# Nanobody design against a Pseudomonas ANTAR domain-containing protein

Target, an ANTAR domain-containing protein from Pseudomonas: MSEDSEKVLRMALKGVLGAARDLHLDLDELTEAAIRLMVREKRYDSNDVTEAAVAIEMAVDTLPPW

Starting nanobody, numbered sequentially along the chain: QVQLVESGGGLVQVGGSLRLSCVVSGSIASRHLIGWYRQAPGKRREMVADITHRGITLYAGSVKGRFTISRDNAKKTSYLQMNNVKPEDTGVYYCRLAHSDLYWGQGTQVTVSS

A model of the two together, with the target as the first chain:
Amino acid sequence: MSEDSEKVLRMALKGVLGAARDLHLDLDELTEAAIRLMVREKRYDSNDVTEAAVAIEMAVDTLPPW
Amino acid sequence: QVQLVESGGGLVQVGGSLRLSCVVSGSIASRHLIGWYRQAPGKRREMVADITHRGITLYAGSVKGRFTISRDNAKKTSYLQMNNVKPEDTGVYYCRLAHSDLYWGQGTQVTVSS
Repeated sequence: MSEDSEKVLRMALKGVLGAARDLHLDLDELTEAAIRLMVREKRYDSNDVTEAAVAIEMAVDTLPPW
Repeated sequence: QVQLVESGGGLVQVGGSLRLSCVVSGSIASRHLIGWYRQAPGKRREMVADITHRGITLYAGSVKGRFTISRDNAKKTSYLQMNNVKPEDTGVYYCRLAHSDLYWGQGTQVTVSS
């Protein structure tokens, strides 16, 4: 995966999370549900799921304030 | 100014149990991941277990069914219960906290003896 592709995917992830916040979704519930879905998928490697979970949490924590 | 302090490491016999603790101090965001990693001499650091703020757990295949990660948010503490330990579990265990940045503890040594 190129560095440019990772940047674009991170941008997309933050965009979706920011929009969810704007729509008044509970980001704590949303991100926990997303992680639960990834954990449930048996074909995912545990290391990859951990990295994805970290990426989600970092994306939420770095969203711009209102 | 976030600090993580691991404790509970030591010598344990094959098949035995050991409980590690990681205490987080300083001001941190309410939502964060706490995880445990380990490093044996000459090997790269590897993921052992991770736990979300609400308690969803993830485990490396090599420890699934033997180790249990938990957390107590009120005490800002994560625990790693290590059961049925094997020689391959020997290494330095690090606590890792993730939110807007990554923070690591200094590590605690676990040595599994036969």

All structures and binding effects described here were computed, not measured.

## The binding loops against the target's helices

The first variant was L33N+H99G. In the binder's CDR1, L33 had rested on target A53, V54 and E57, while H99 in CDR3 had hydrogen-bonded to target D61. The variant was inferior by the score, so the starting design remained the incumbent. No reliable pose emerged; a polar residue on a largely nonpolar patch, or the loss of the histidine side chain, may have been responsible.

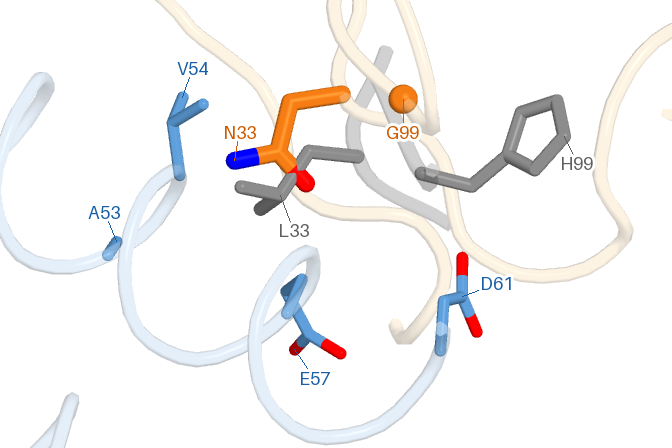
L33N+H99G, with old side chains in gray, new ones in orange, and target A53, V54, E57 and D61 in blue. Throughout, dashed lines are the polar contacts of just the one model drawn; the description keeps to bonds found in a majority of the models.

H53Y+I56H altered CDR2, where H53 had grazed target D28 and E32, and I56 had lain against target E32 and R36. The pair was computed to be unfavorable. Its placement was uncertain, and the larger or more polar rings possibly fitted poorly beside this helix.

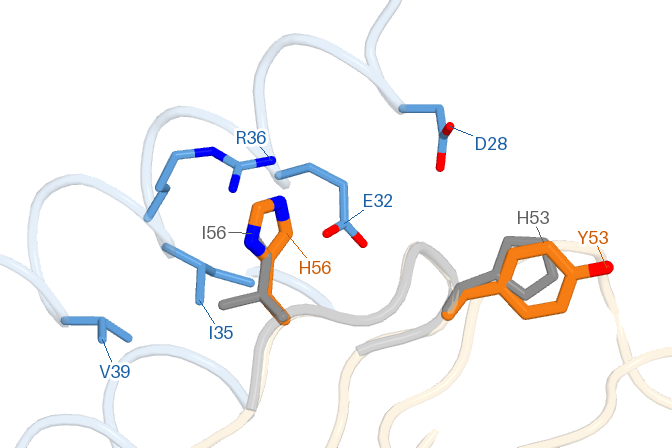
H53Y+I56H, overlaid on the incumbent's pose, near target D28, E32, I35, R36 and V39.

L33F+L58F made two leucines aromatic: L33, over target A53, V54 and E57, and CDR2's L58, against target V39 and V49. The modelled interface deteriorated, and no dependable geometry was found. Both sites stayed hydrophobic, which suggested a problem of size or shape.

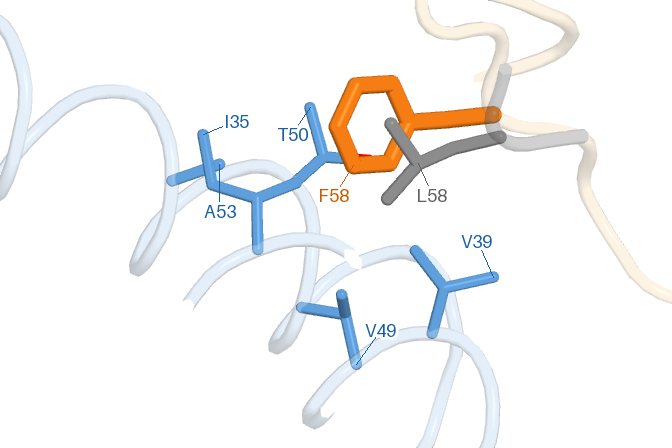
L58F among target I35, V39, V49, T50 and A53.

R54K+A98M replaced a CDR2 arginine that had formed a salt bridge with target D28 and touched E32, and a CDR3 alanine that had sat on target V54. The variant was superior by the score and became the incumbent.

K54 lay against target E32, with a backbone hydrogen bond, and M98 reached target E57 and M58. Binder H32 gained contact with target E57 and D61, hydrogen-bonding to the latter. Meanwhile, binder M47 left target T50, binder I56 left target E32, and binder H99 lost its bond to target D61. The long, flexible methionine may have covered surface beyond alanine's reach, although neither mutation was tested alone.

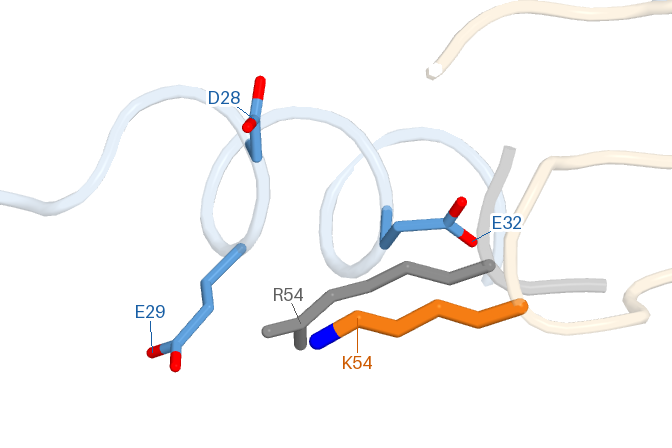
R54K beside target D28, E29 and E32.

## Around target V54, E57 and D61

H32Y+T52H changed two hydrogen-bonding residues: H32 in CDR1 had bonded to target D61, and T52 in CDR2 had bonded to target E32 while touching I35. The variant was far inferior by the score and could not be placed reliably. Hydrogen bonds depend on distance and angle, which the larger side chains may have disturbed.

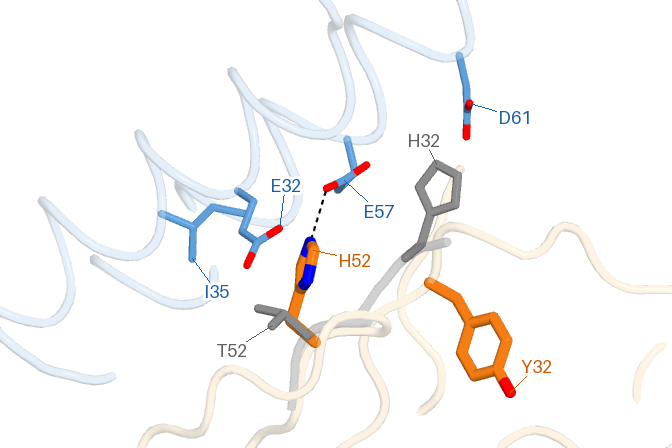
H32Y+T52H with target E32, I35, E57 and D61.

R31N+L33M+I56N+M98I spanned all three loops. R31 had formed a salt bridge with target D28, and L33 had covered target A53, V54 and E57, with a backbone hydrogen bond to E57. I56 had touched target I35, R36 and V39, and M98 had met target E57 and M58. The modelled interface deteriorated sharply. Without a credible pose, the lost charge and reduced nonpolar surface were only possible explanations.

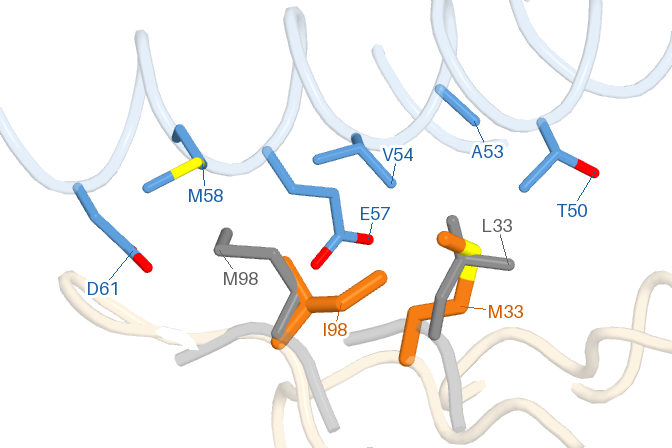
L33M+M98I facing target T50, A53, V54, E57, M58 and D61.

L33V+M98I put β-branched residues where L33 had covered target A53, V54 and E57, and M98 had met target E57 and M58. It was computed to be unfavorable. Both new side chains touched only target V54. Binder H32 lost target E57 and D61, while binder R31 gained a salt bridge to target E57 and contact with V60. The shorter reach of the new residues may have cost more than this rearrangement returned.

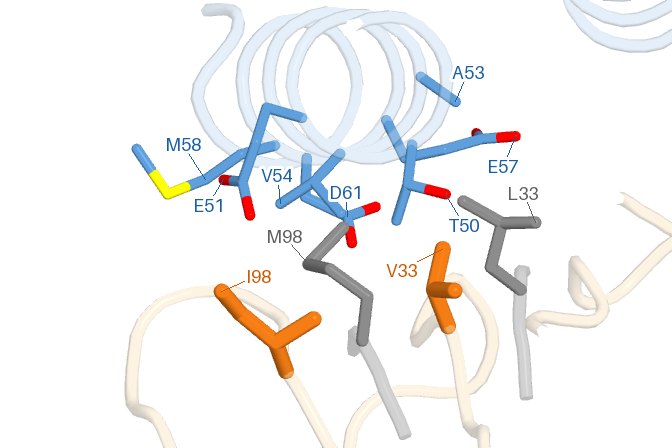
L33V+M98I along the target helix bearing T50, A53, V54, E57 and M58.

M98I+S100P was confined to CDR3, where M98 had lain on target E57 and M58, and S100 had made a backbone hydrogen bond to target D61. The variant scored as far inferior, with no trustworthy pose. Proline lacks an amide hydrogen and restricts the backbone, so it may have disrupted that bond or the loop's shape.

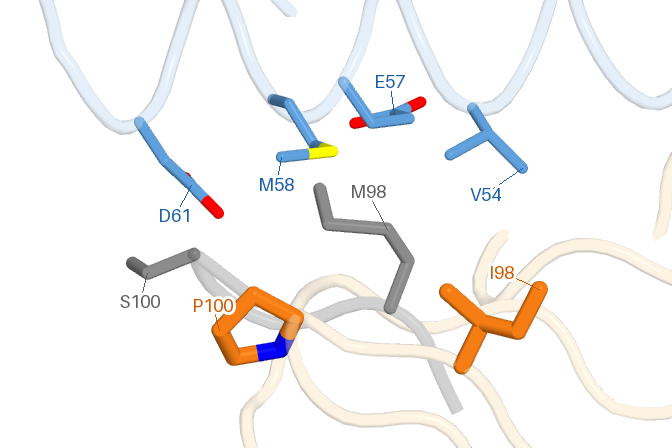
M98I+S100P near target V54, E57, M58 and D61.

## Target T50 and the flanking surfaces

In D50G+I56S+R96F+S100R, the CDR2 mutations replaced D50, on target T50, and I56, on target I35, R36 and V39. In CDR3, R96 had skimmed target T50 and V54, and S100 had bonded to target D61. The combination was computed to be strongly unfavorable, and its binding mode was unresolved. Shrinking side chains in one loop while crowding another plausibly spoiled the fit.

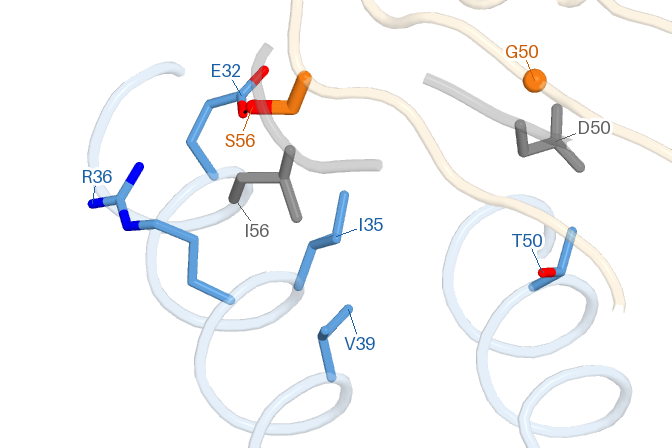
D50G+I56S with target E32, I35, R36, V39 and T50.

D50Y+D101M removed two binder aspartates: D50 had contacted target T50, and D101 in CDR3 had only brushed target M58. The modelled interface deteriorated greatly. No new contacts could be assigned, but tyrosine may have been too large for the space opposite target T50.

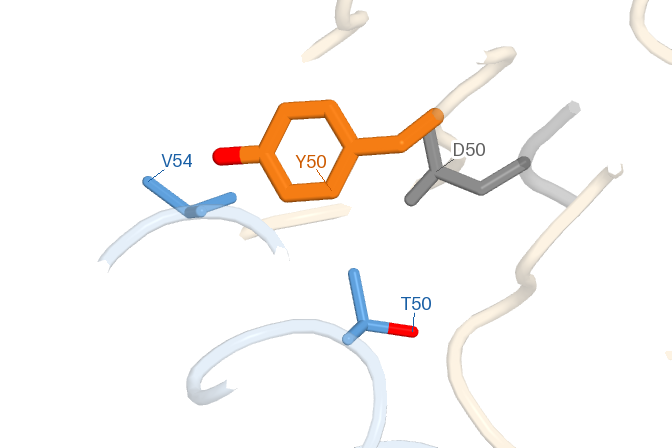
D50Y opposite target T50 and V54.

R31H+L58R replaced the arginine paired with target D28 and the leucine lying on target V39, V49 and T50. It was far inferior by the score and gave no convincing pose. A mostly neutral histidine would be a poor salt-bridge partner, and arginine would bring charge onto the target's valines; either could have contributed.

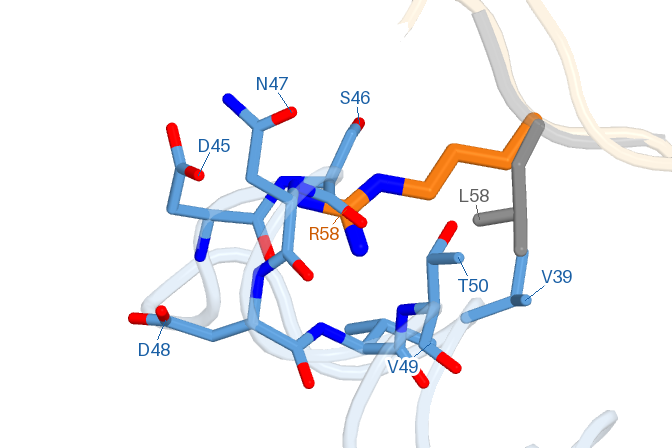
L58R, overlaid on the incumbent's pose, near target V39, S46, V49 and T50.

L33F+D50G+K54N+Y59H changed L33, over target A53, V54 and E57, along with three CDR2 residues. D50 had touched target T50, while K54 and Y59 had made backbone hydrogen bonds to target E32 and S46, respectively. The set was computed to be highly unfavorable. Its placement was too uncertain for contacts to explain the result.

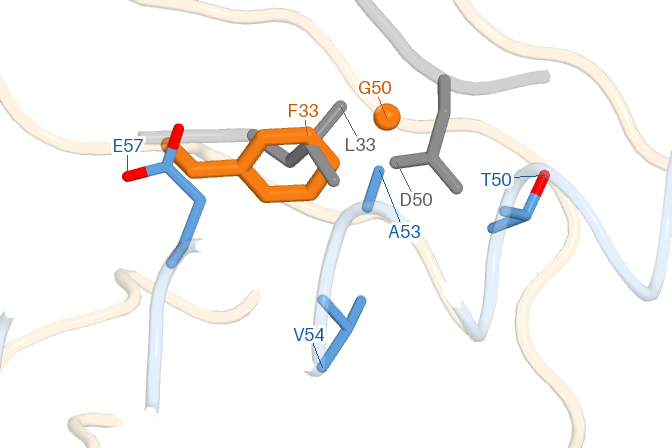
L33F+D50G facing target T50, A53, V54 and E57.

D50L+T52N+S100K+D101V altered the binder's contact with target T50, its hydrogen bonds to target E32 and D61, and a marginal contact with target M58, in that order. The modelled interface deteriorated severely, leaving no reliable pose. Disrupted polar contacts were one possible cause, and the large shift in charge was another.

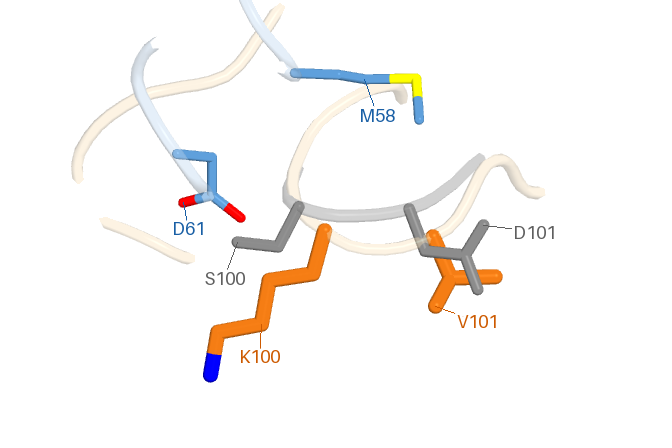
S100K+D101V beside target M58 and D61.

H32N+R96Y replaced the histidine that had touched target E57 and bonded to D61, and the arginine at the fringe of target T50 and V54. The variant was markedly inferior by the score, and its orientation was unclear. Asparagine may have fitted less well, or binder R96 may have had a structural or electrostatic role that its light contacts did not reveal.

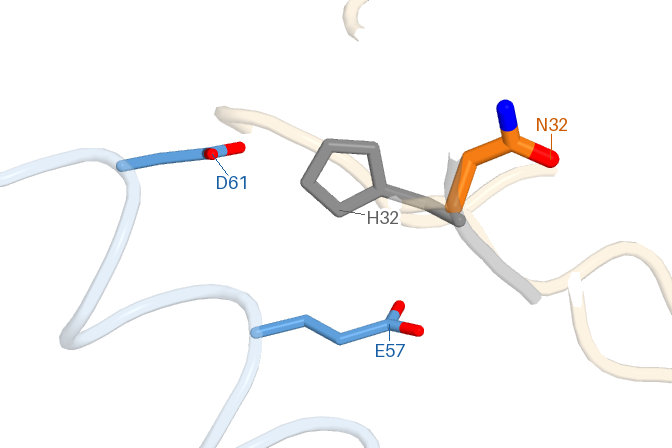
H32N, overlaid on the incumbent's pose, near target E57 and D61.

H32L+L33Q+D50S+L102P changed the CDR1 pair that had spanned target A53, V54, E57 and D61. It also replaced D50, on target T50, and CDR3's L102, which had grazed target V54. It was computed to be strongly unfavorable, with no credible placement. Swapping the polar and nonpolar positions in CDR1 may have mismatched the helix, and proline could have distorted CDR3.

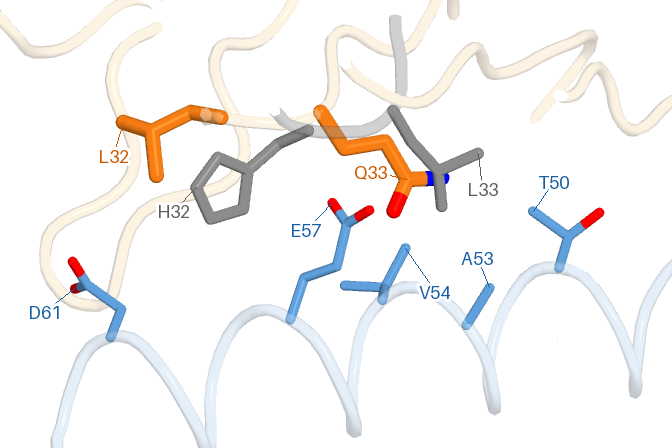
H32L+L33Q against target T50, A53, V54, E57 and D61.

## The nonpolar face and its acidic rim

L33V+K54G shortened L33, which had covered target A53, V54 and E57, and K54, which had lain against target E32 with a backbone hydrogen bond. The variant was inferior by the score. V33 retained only target V54, and G54 scarcely reached target E32 and E57. Binder H32 lost its contacts, while binder R31 gained target E57 and V60 and a backbone hydrogen bond to D61. Removing lysine may have sacrificed both packing and positive charge beside an acidic patch.

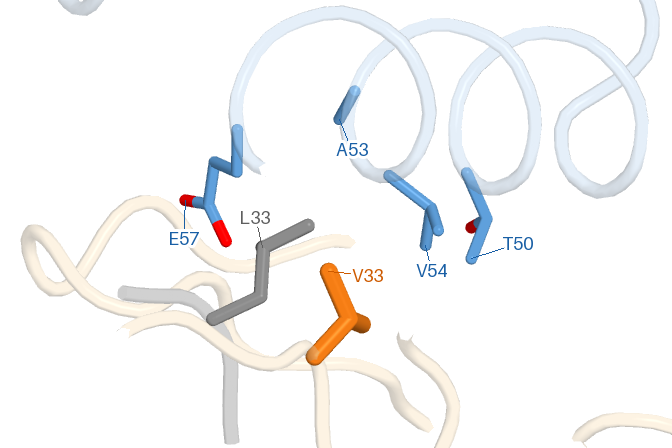
L33V opposite target T50, A53, V54 and E57.

L33V+I56V+T57A+L58I combined the same CDR1 mutation with three consecutive ones in CDR2. I56 had rested on target I35, R36 and V39, T57 had lacked a consistent partner, and L58 had covered target V39, V49 and T50. The modelled interface improved, and this variant became the incumbent.

V56 met target E32, I35 and R36, A57 brushed target V39, and I58 lay on target S46, V49 and T50. V33 again touched only target V54. Binder H32 lost target E57 and D61, while binder R31 gained a salt bridge to target E57 and contact with V60. Similar CDR1 shifts had appeared in both inferior L33V variants, so the gain probably depended on the accompanying CDR2 mutations, whose compact side chains may have fitted the helices better.

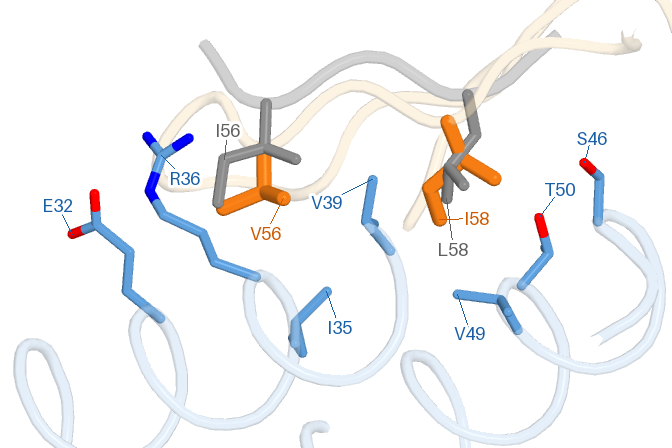
I56V+L58I among target E32, I35, R36, V39, S46, V49 and T50.

V33F+M98A enlarged one and shrank the other of two binder residues that both touched target V54 in the new incumbent. It was far inferior by the score. F33 spread over target A53, V54 and E57, but A98 hardly reached target V54, and binder I58 lost target S46. The ring's broader contact apparently did not compensate for the missing methionine, and its bulk may have displaced the binder.

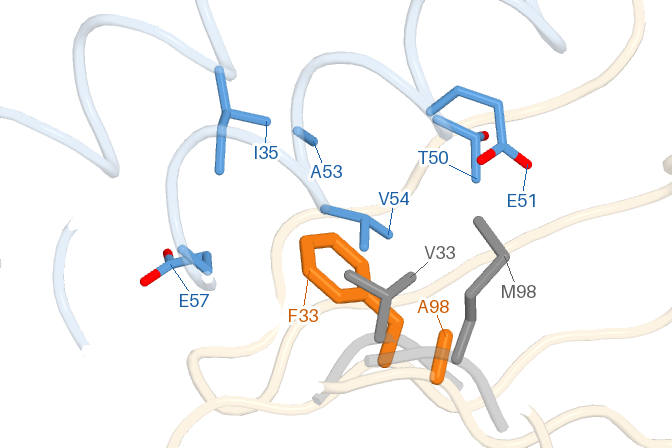
V33F+M98A with target I35, T50, E51, A53, V54 and E57.

S30R+L102S changed a CDR1 serine and a CDR3 leucine, neither of which had a persistent target contact in the incumbent. The pair was computed to be favorable and was carried forward. R30 formed a salt bridge with target D28, S102 stayed clear of the target, and the binder's framework residue M47 lost contact with target N47. Added charge complementarity at the acidic rim was the likeliest reason, though a contribution from L102S could not be excluded.

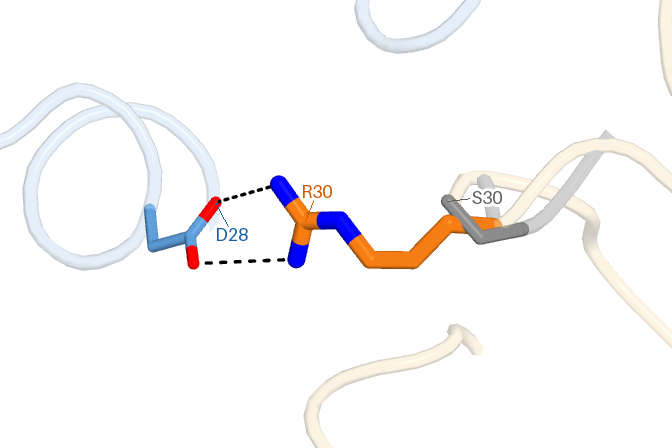
S30R beside target D28.

## The interface as a whole

The best design carried S30R+L33V+R54K+I56V+T57A+L58I+A98M+L102S. It was far superior to the start by the score, and its interface was predicted with confidence.

Final sequence: QVQLVESGGGLVQVGGSLRLSCVVSGSIARRHVIGWYRQAPGKRREMVADITHKGVAIYAGSVKGRFTISRDNAKKTSYLQMNNVKPEDTGVYYCRLMHSDSYWGQGTQVTVSS

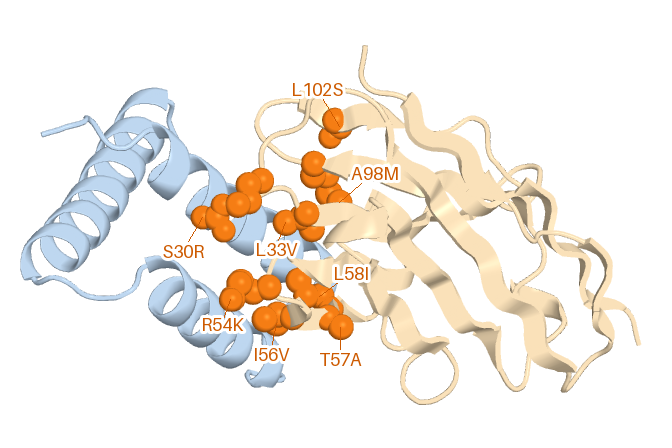
The final complex, with the target in pale blue, the binder in pale orange, and side chains that differ from the start as orange spheres.

The predictions favored a binder with an aliphatic center. Binder V33 and the flexible M98 shared target V54, with M98 also reaching target T50. In CDR2, compact T52 and V56 met target I35, and I58 covered target S46, V49 and T50.

Around that center, they favored positive charges and hydrogen-bonding groups. Binder R30 paired with target D28, R31 bridged to target D28, E57 and D61, and K54 lay against target D28 and E32. Binder D50, H53 and H99 hydrogen-bonded to target T50, E57 and D61, respectively, and Y59 made a backbone bond to target S46.

Because mutations always came in groups, the evidence on what to avoid applied to combinations. The predictions disfavored those with aromatic or polar residues at binder positions 33 and 58, polar residues at 56, isoleucine at 98, or replacements of R31, D50, T52 or S100. Overall, they favored keeping those four residues, packing the helices with moderately sized nonpolar side chains, and meeting the acidic rim with basic ones.